Q: What surface of the target does this nanobody cover? The target is a carbonic anhydrase from the Parcubacteria group.

Target sequence: MAPEEPSSHSCQAVVLHCIDFRFKKELDTYLNQRFPKGYDLISLAGSCMGLLSDEDHRKLLLEQFQISSRLHHPKTIALVQHEDCGAYGGSGAFRTPEEELEHQGQELQKASVLLKEHFSQHQIETYFIGLSGELVSM

Starting nanobody: QVQLVESGGGLVQPGGSLRLSCVDSRSTPNVYSRNWYRQAPGKERELVAALKIPRRTEYADSVKGRFTISRDNAKNTVYLQMRDLKPEDTAVYYCNLEQSAKQPDPPWGQGTQVTVSS

Predicted structure:
Amino acid sequence: MAPEEPSSHSCQAVVLHCIDFRFKKELDTYLNQRFPKGYDLISLAGSCMGLLSDEDHRKLLLEQFQISSRLHHPKTIALVQHEDCGAYGGSGAFRTPEEELEHQGQELQKASVLLKEHFSQHQIETYFIGLSGELVSM
Amino acid sequence: QVQLVESGGGLVQPGGSLRLSCVDSRSTPNVYSRNWYRQAPGKERELVAALKIPRRTEYADSVKGRFTISRDNAKNTVYLQMRDLKPEDTAVYYCNLEQSAKQPDPPWGQGTQVTVSS
């Protein structure tokens, strides 16, 4: 039995972000502008924390990235951390806003290194979104 | 191209209040700080207030407790609420934004005049 040609449907990115509802509208607006031809979305509490802190969560997330890559062929993986993330203890877990931003930037960098080891052909984009609604590229 | 338009200035008596607006008509991305500056005649331009990401506000010592910076995301507008105005607050007020520590600041706009006098 010869396989049919793979589907020609594809998207521009697969995005990992947190389940936190406070950021979904602003994030959706940005992602639709950045990836107008479509993107896959993976929501997990703590976002990048799932890649870095727990072996079971890491395996689950890597499988989702692999499934997205095989089915929809995104060239970009986008990682989104956010302000006041409950999985990190909220903004109150940091002495200053600068410390929060630096810590989340470090998490994004660590997650990027890990994902490059598994998905060397992808571009990796890293973002932080604040309660103000501002989204910045890290 | 970044375009910021200041408004809301005027003549007010000491102790009065004004709210300045700064509209970012281009919805500029990757903004780490949105700022208000002022420049009085014969003085250098000074930072008055900054709204930084994450939620961090900074104020010049001379305005702490009297001025409040805020933002309305839906309108792409940053406000400077000024209360208990003093003659020394008389200046042209400008807004700007910072996208990255390594990018040049946008050009200054026309500003909005605030005059506090009897």

A: It covers the strands near the target's C terminus, along with neighboring loops and a helix, where hydrophobic side chains lie among glutamates. All structures and binding outcomes here are predictions based on scoring a modeled interface, not measurements. Numbering runs sequentially along each chain, without an antibody scheme.

Q: The first trial is N30T in CDR1. What does it change?

A: The binder's N30 hydrogen-bonds to the backbone of target S137. The edit is predicted to boost binding greatly, and this design becomes the running best, the base for the next edit. T30 rests against target Y30 and L135, while binder V31 gains a backbone-to-backbone hydrogen bond with L135. Threonine's methyl group probably suits this hydrophobic patch better than an amide does.

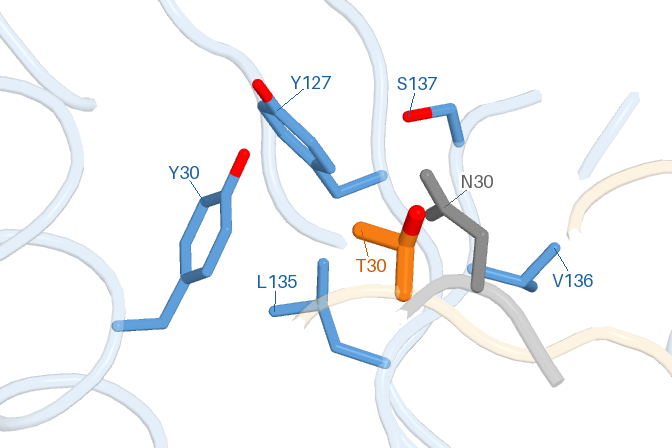
N30T beside target Y30, L135 and S137, with the old side chain gray, the new one orange and target residues blue. The close-ups each come from a single predicted structure, whose polar contacts are dashed; a bond that most other predictions lack is treated as absent in the text.

Q: What about R55N in CDR2?

A: R55 forms salt bridges with target E83 and E100, hydrogen-bonds to S91 and touches P97. The variant is far inferior by the score, so arginine stays. No reliable pose emerges, but asparagine is short and neutral, and presumably cannot replace a long cation between acidic residues.

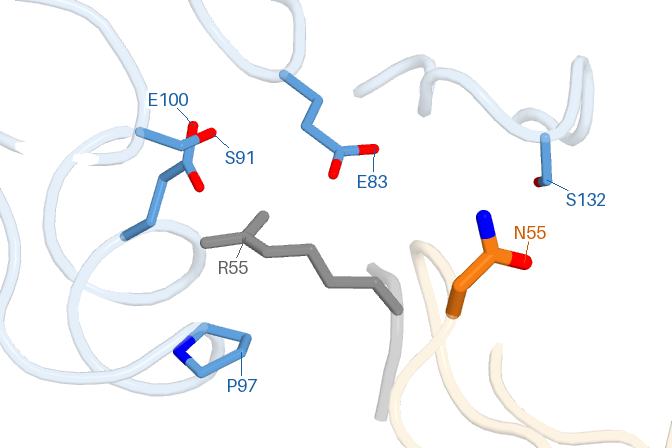
R55N laid onto the earlier design's pose, near target E83, S91, P97 and E100.

Q: How does A101P in CDR3 fare?

A: A101 has no consistent contact with the target. Proline is predicted to boost binding and is carried forward. It lies against target V136 and M138, and its binder neighbors Q99 and S100 gain hydrogen bonds to the backbone of target S137. The ring may both add nonpolar contact and hold the loop in a shape that pairs with the strand.

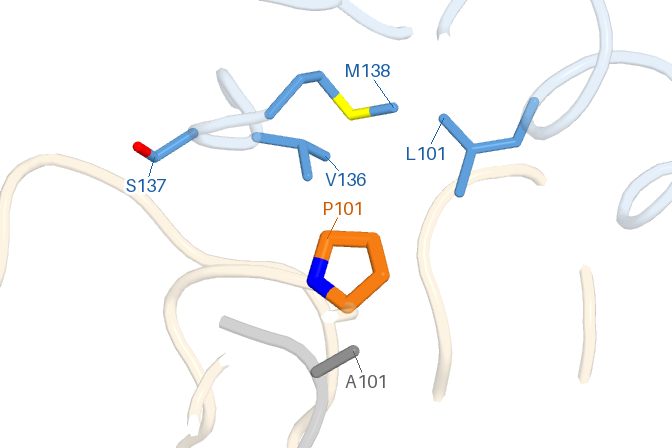
A101P with target L101, V136, S137 and M138.

Q: What happens with V31W in CDR1 and R56K in CDR2 together?

A: V31 touches target E134 and pairs its backbone with L135, while R56 makes a salt bridge to target E98. The pair is predicted to diminish binding sharply, and neither edit is kept. The variant's placement is uncertain. Tryptophan could crowd the paired backbones, or lysine could reach the glutamate less well, but the trial cannot separate them.

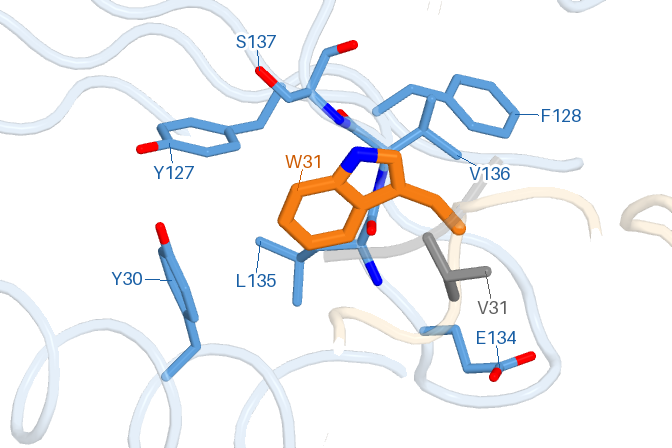
V31W laid onto the earlier design's pose, with target residues including E134, L135 and V136.

Q: And T28V in CDR1?

A: T28 makes no steady target contact at this stage. By the score the variant is about level with the running best, which keeps threonine. Valine finds no steady partner either, which may be why exchanging these similarly shaped side chains matters little.

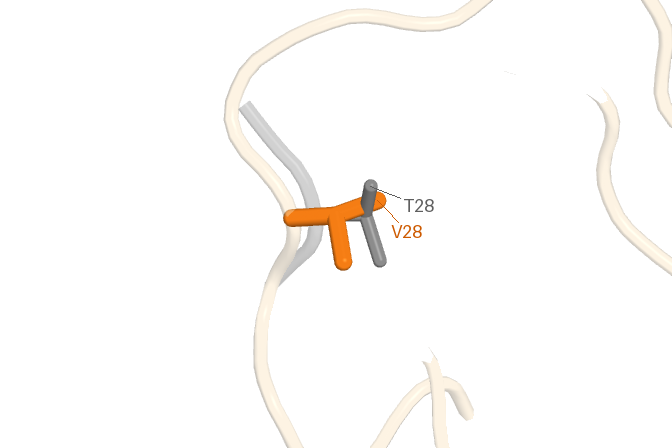
T28V, with no target residue near enough to draw.

Q: What does R34N do in the same loop?

A: The binder's R34 forms a salt bridge with target E134. Replacing it gives a design inferior by the score, so R34 remains. Asparagine has no lasting target contact. Although binder T28 picks up contacts with target Y30 and Q33, these apparently do not make up for the missing charge pair.

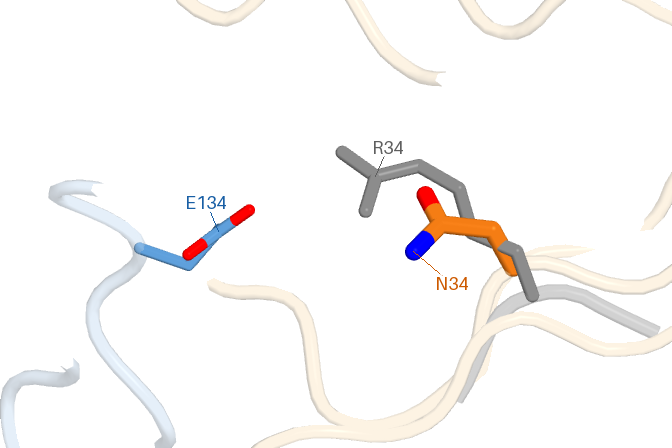
R34N with target E134.

Q: Suppose P29G in CDR1 is combined with I53V in CDR2?

A: P29 leans on target Y30, and I53 on target E134 and V136. Together the edits are predicted to boost binding, and both enter the running best. V53 keeps the same partners, while G29 only grazes target Y30 and L135. Nearby, binder S27 and the T28 backbone gain hydrogen bonds to target Q33, and T28 meets target Y30. Glycine's flexibility may let CDR1 settle against that helix, though neither edit can be credited alone.

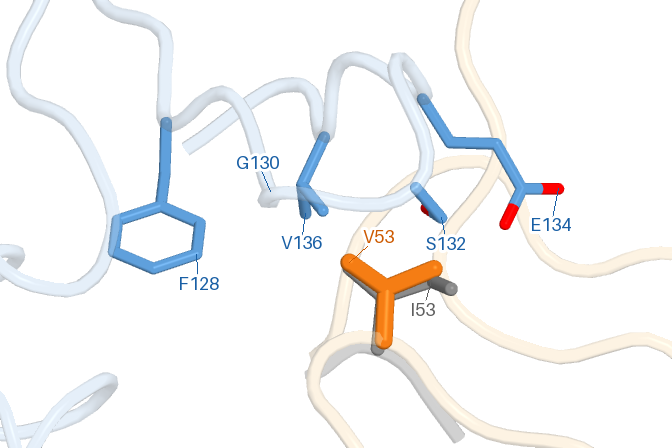
I53V among target F128, G130, S132, E134 and V136.

Q: What of V53A in CDR2 with S100Q in CDR3?

A: V53 sits against target E134 and V136, and S100 hydrogen-bonds to the backbone of target S137. This combination is far inferior by the score and is dropped. It yields no dependable pose. Alanine might leave a gap, or glutamine might be too long for the serine's place, and either could account for the result.

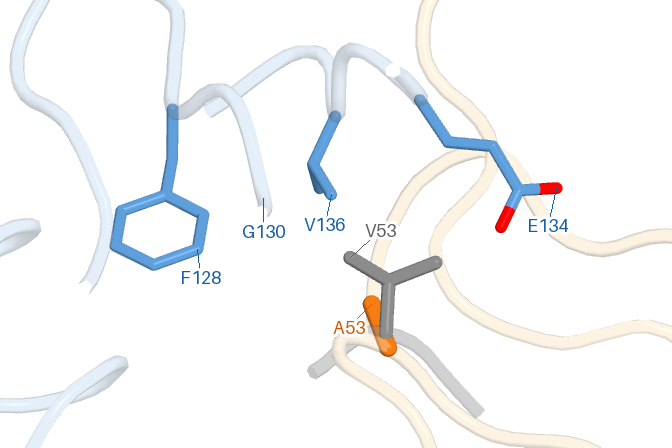
V53A laid onto the earlier design's pose, near target F128, G130, E134 and V136.

Q: How does S27D in CDR1 compare?

A: S27 hydrogen-bonds to target Q33. Aspartate is predicted to diminish binding, so serine is retained. D27 hardly reaches Q33, and binder T28 loses its contacts with target Y30 and Q33. Unlike serine's hydroxyl, a carboxylate cannot donate a hydrogen bond, which may unsettle this stretch of the loop.

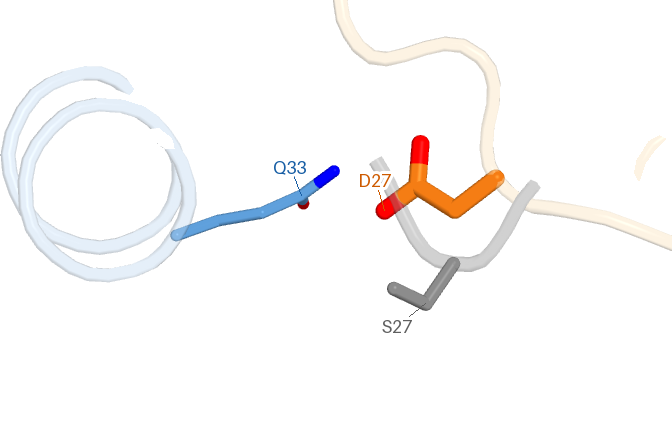
S27D beside target Q33.

Q: What comes of pairing T30H in CDR1 with R56L in CDR2?

A: T30 now nestles among target Y30, Y127, L135, V136 and S137, while R56 pairs with target E98. The edits are predicted to diminish binding greatly, leaving the running best unchanged. With no trustworthy pose, the cause stays open. Histidine may be too large for the threonine's niche, and leucine cannot form a salt bridge.

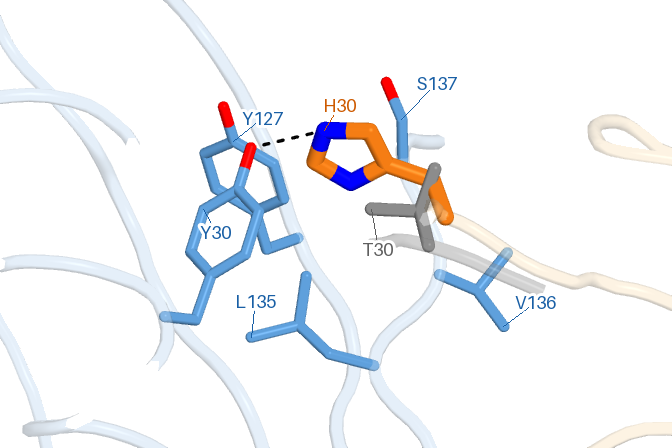
T30H among target Y30, Y127, L135, V136 and S137.

Q: And P54R in CDR2?

A: P54 fits against target E83, P97, L101 and F128. By the score, arginine is far inferior, and proline stays. R54 does form salt bridges with target E83 and E100, but it gives up L101 and F128, and binder R55 loses its own bridge to E83. The new arginine seems to compete with its neighbor while sacrificing hydrophobic contact, so a new salt bridge need not be a net gain.

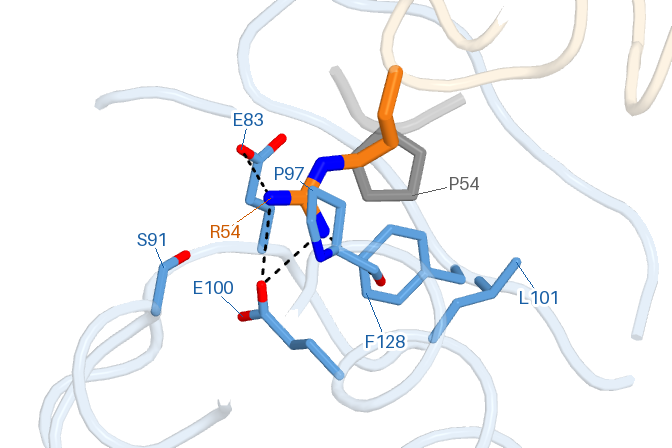
P54R with target E83, P97, E100, L101 and F128.

Q: What if Y32N in CDR1 accompanies R56N in CDR2?

A: Y32 covers target L101 and V136, and R56 bridges to target E98. The double edit is predicted to diminish binding steeply and is set aside. No convincing pose is found. Short, neutral amides would plausibly forfeit both the aromatic packing and the charge pair, but each edit's share is unknown.

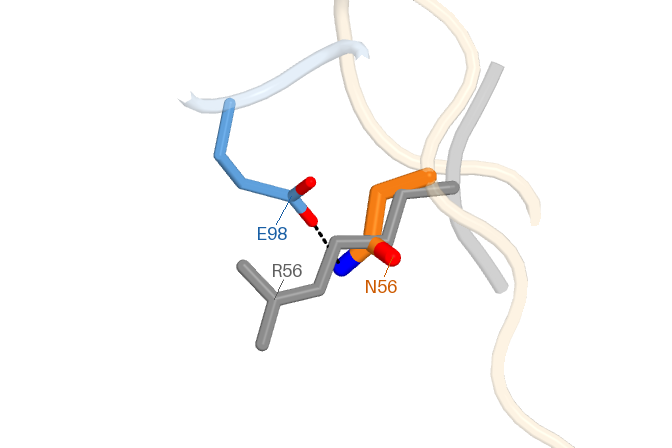
R56N with target E98.

Q: What does T30N do, restoring the starting residue in CDR1?

A: T30 occupies the patch around target Y30, Y127 and L135. The reversal is far inferior by the score, so threonine is kept. N30 still touches target Y30 and hydrogen-bonds to S137, but no longer lies against Y127, L135 or V136. The loop's hydrogen bonds to target Q33 also disappear. As in the first trial, a compact, partly nonpolar fit appears to matter more here than an amide's hydrogen bonds.

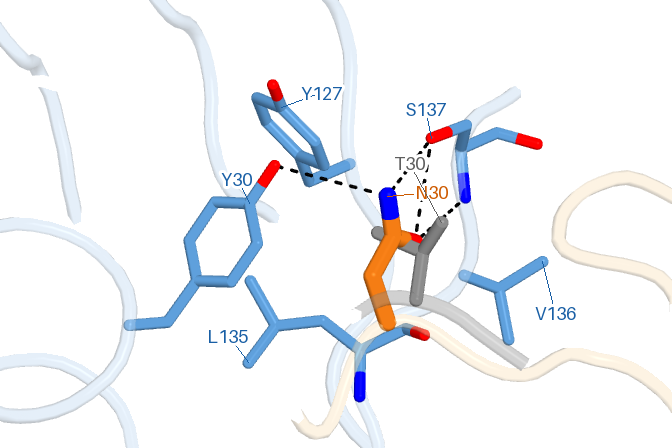
T30N with target Y30, Y127, L135, V136 and S137.

Q: How about R34H in CDR1?

A: Binder R34 still has its salt bridge to target E134. Histidine is predicted to diminish binding and is not adopted. Like asparagine, it makes no stable target contact. Both are shorter than arginine, and histidine is mostly uncharged at neutral pH, suggesting that this position needs reach and positive charge.

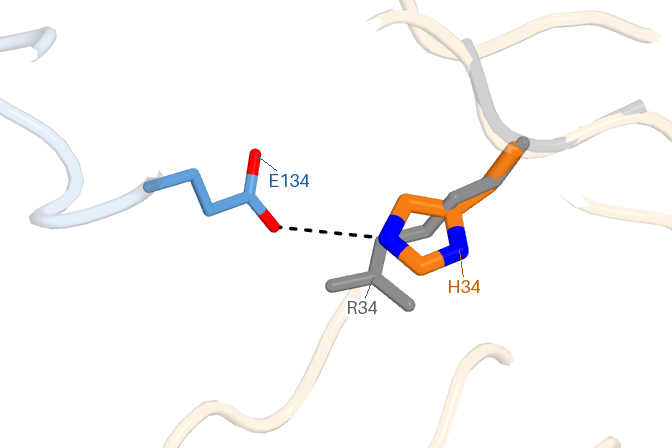
R34H with target E134.

Q: What follows from G29R in that loop?

A: G29 only brushes target Y30 and L135. The arginine variant is inferior by the score, so glycine remains. R29 makes similarly faint contact, while binder S27 and T28 lose their hydrogen bonds to target Q33. Those bonds were also absent with proline here, so glycine may help by permitting a loop shape that serves its neighbors.

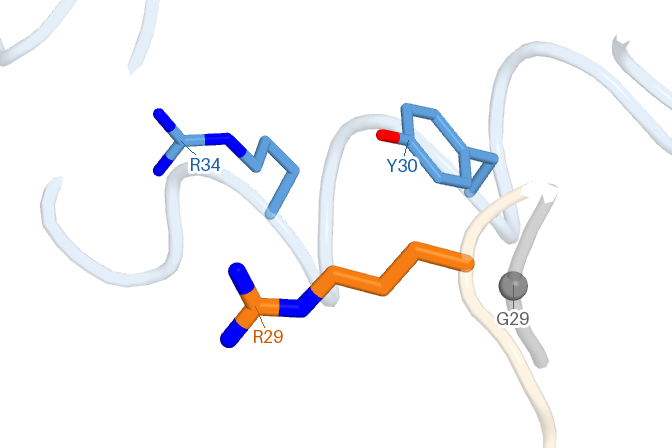
G29R near the target's Y30 and R34.

Q: And Y32L with R34E, both in CDR1?

A: Y32 contacts target L101 and V136, and binder R34 pairs with target E134. These edits are predicted to diminish binding severely, and both are discarded. The complex has no well-defined pose. A glutamate could be repelled by target E134, and leucine may cover less surface than tyrosine, but their effects are not separated.

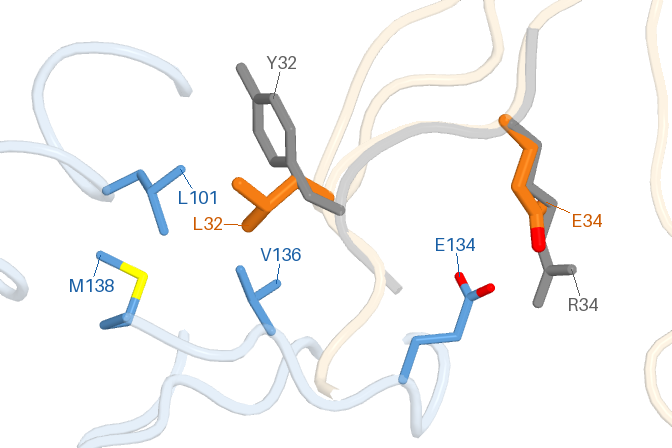
Y32L and R34E laid onto the earlier design's pose, with target L101, E134, V136 and M138.

Q: What is the effect of K102W in CDR3?

A: K102 makes only glancing contact with target M138. Tryptophan comes out far inferior by the score, and lysine stays. W102 hydrogen-bonds to the backbone of M138, binder P101 regains contact with target V136, and binder R55 loses its hydrogen bond to target S91. These small shifts do not explain so large a drop.

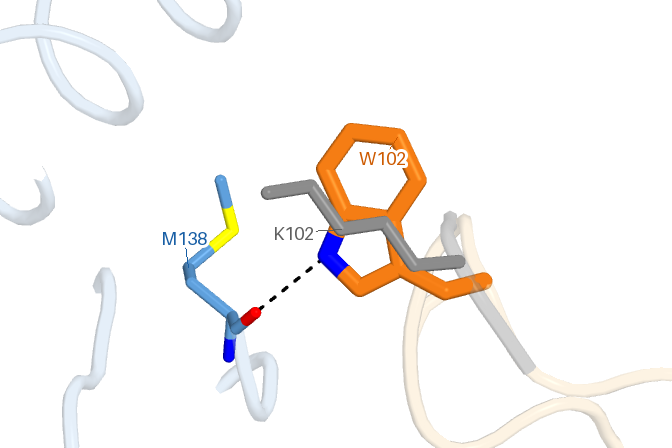
K102W beside target M138.

Q: Which design is best overall?

A: The one carrying N30T, A101P, P29G and I53V. It is far superior to the start by the score, and its interface is predicted with confidence.

Final sequence: QVQLVESGGGLVQPGGSLRLSCVDSRSTGTVYSRNWYRQAPGKERELVAALKVPRRTEYADSVKGRFTISRDNAKNTVYLQMRDLKPEDTAVYYCNLEQSPKQPDPPWGQGTQVTVSS

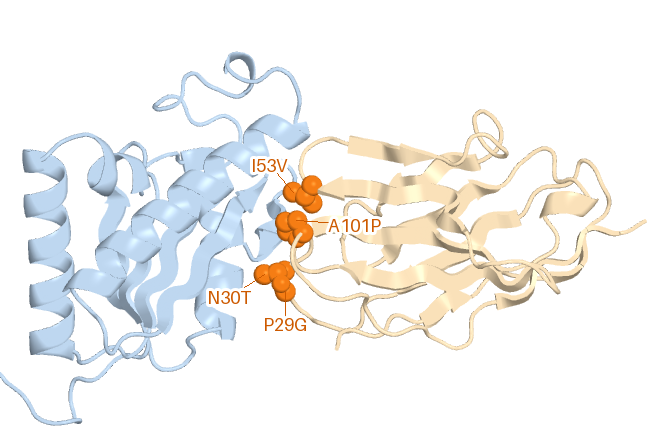
The whole final complex, with the target pale blue, the binder pale orange and side chains that differ from the start as orange spheres.

Q: What does this target want from a binder?

A: The predictions favor backbone pairing along the target's C-terminal strand, with binder V31 against target L135 and binder Q99 against target S137. Compact side chains flank those bonds: threonine at binder position 30, in the patch around target Y30 and L135, and proline at 101, against target M138. Single edits support both. Proline at binder position 54 covers target L101 and F128, while serine at 27 and glycine at 29 seem to help CDR1 meet target Q33.

The acidic surroundings favor long, positive side chains, most clearly binder R55 for target E83 and E100, and binder R34 for target E134. The model also pairs binder R56 with target E98 and framework R71 with target E134, and places binder Y32 and V53 against target V136. Evidence for these is weaker, because position 71 is never edited and the others change only alongside another edit.

The predictions argue against replacing binder R34 or R55 with shorter, neutral residues. They also disfavor asparagine at binder position 30, aspartate at 27, arginine at 29 or 54, and tryptophan at 102. Positive charge appears useful where it reaches a glutamate without displacing hydrophobic packing or an existing salt bridge.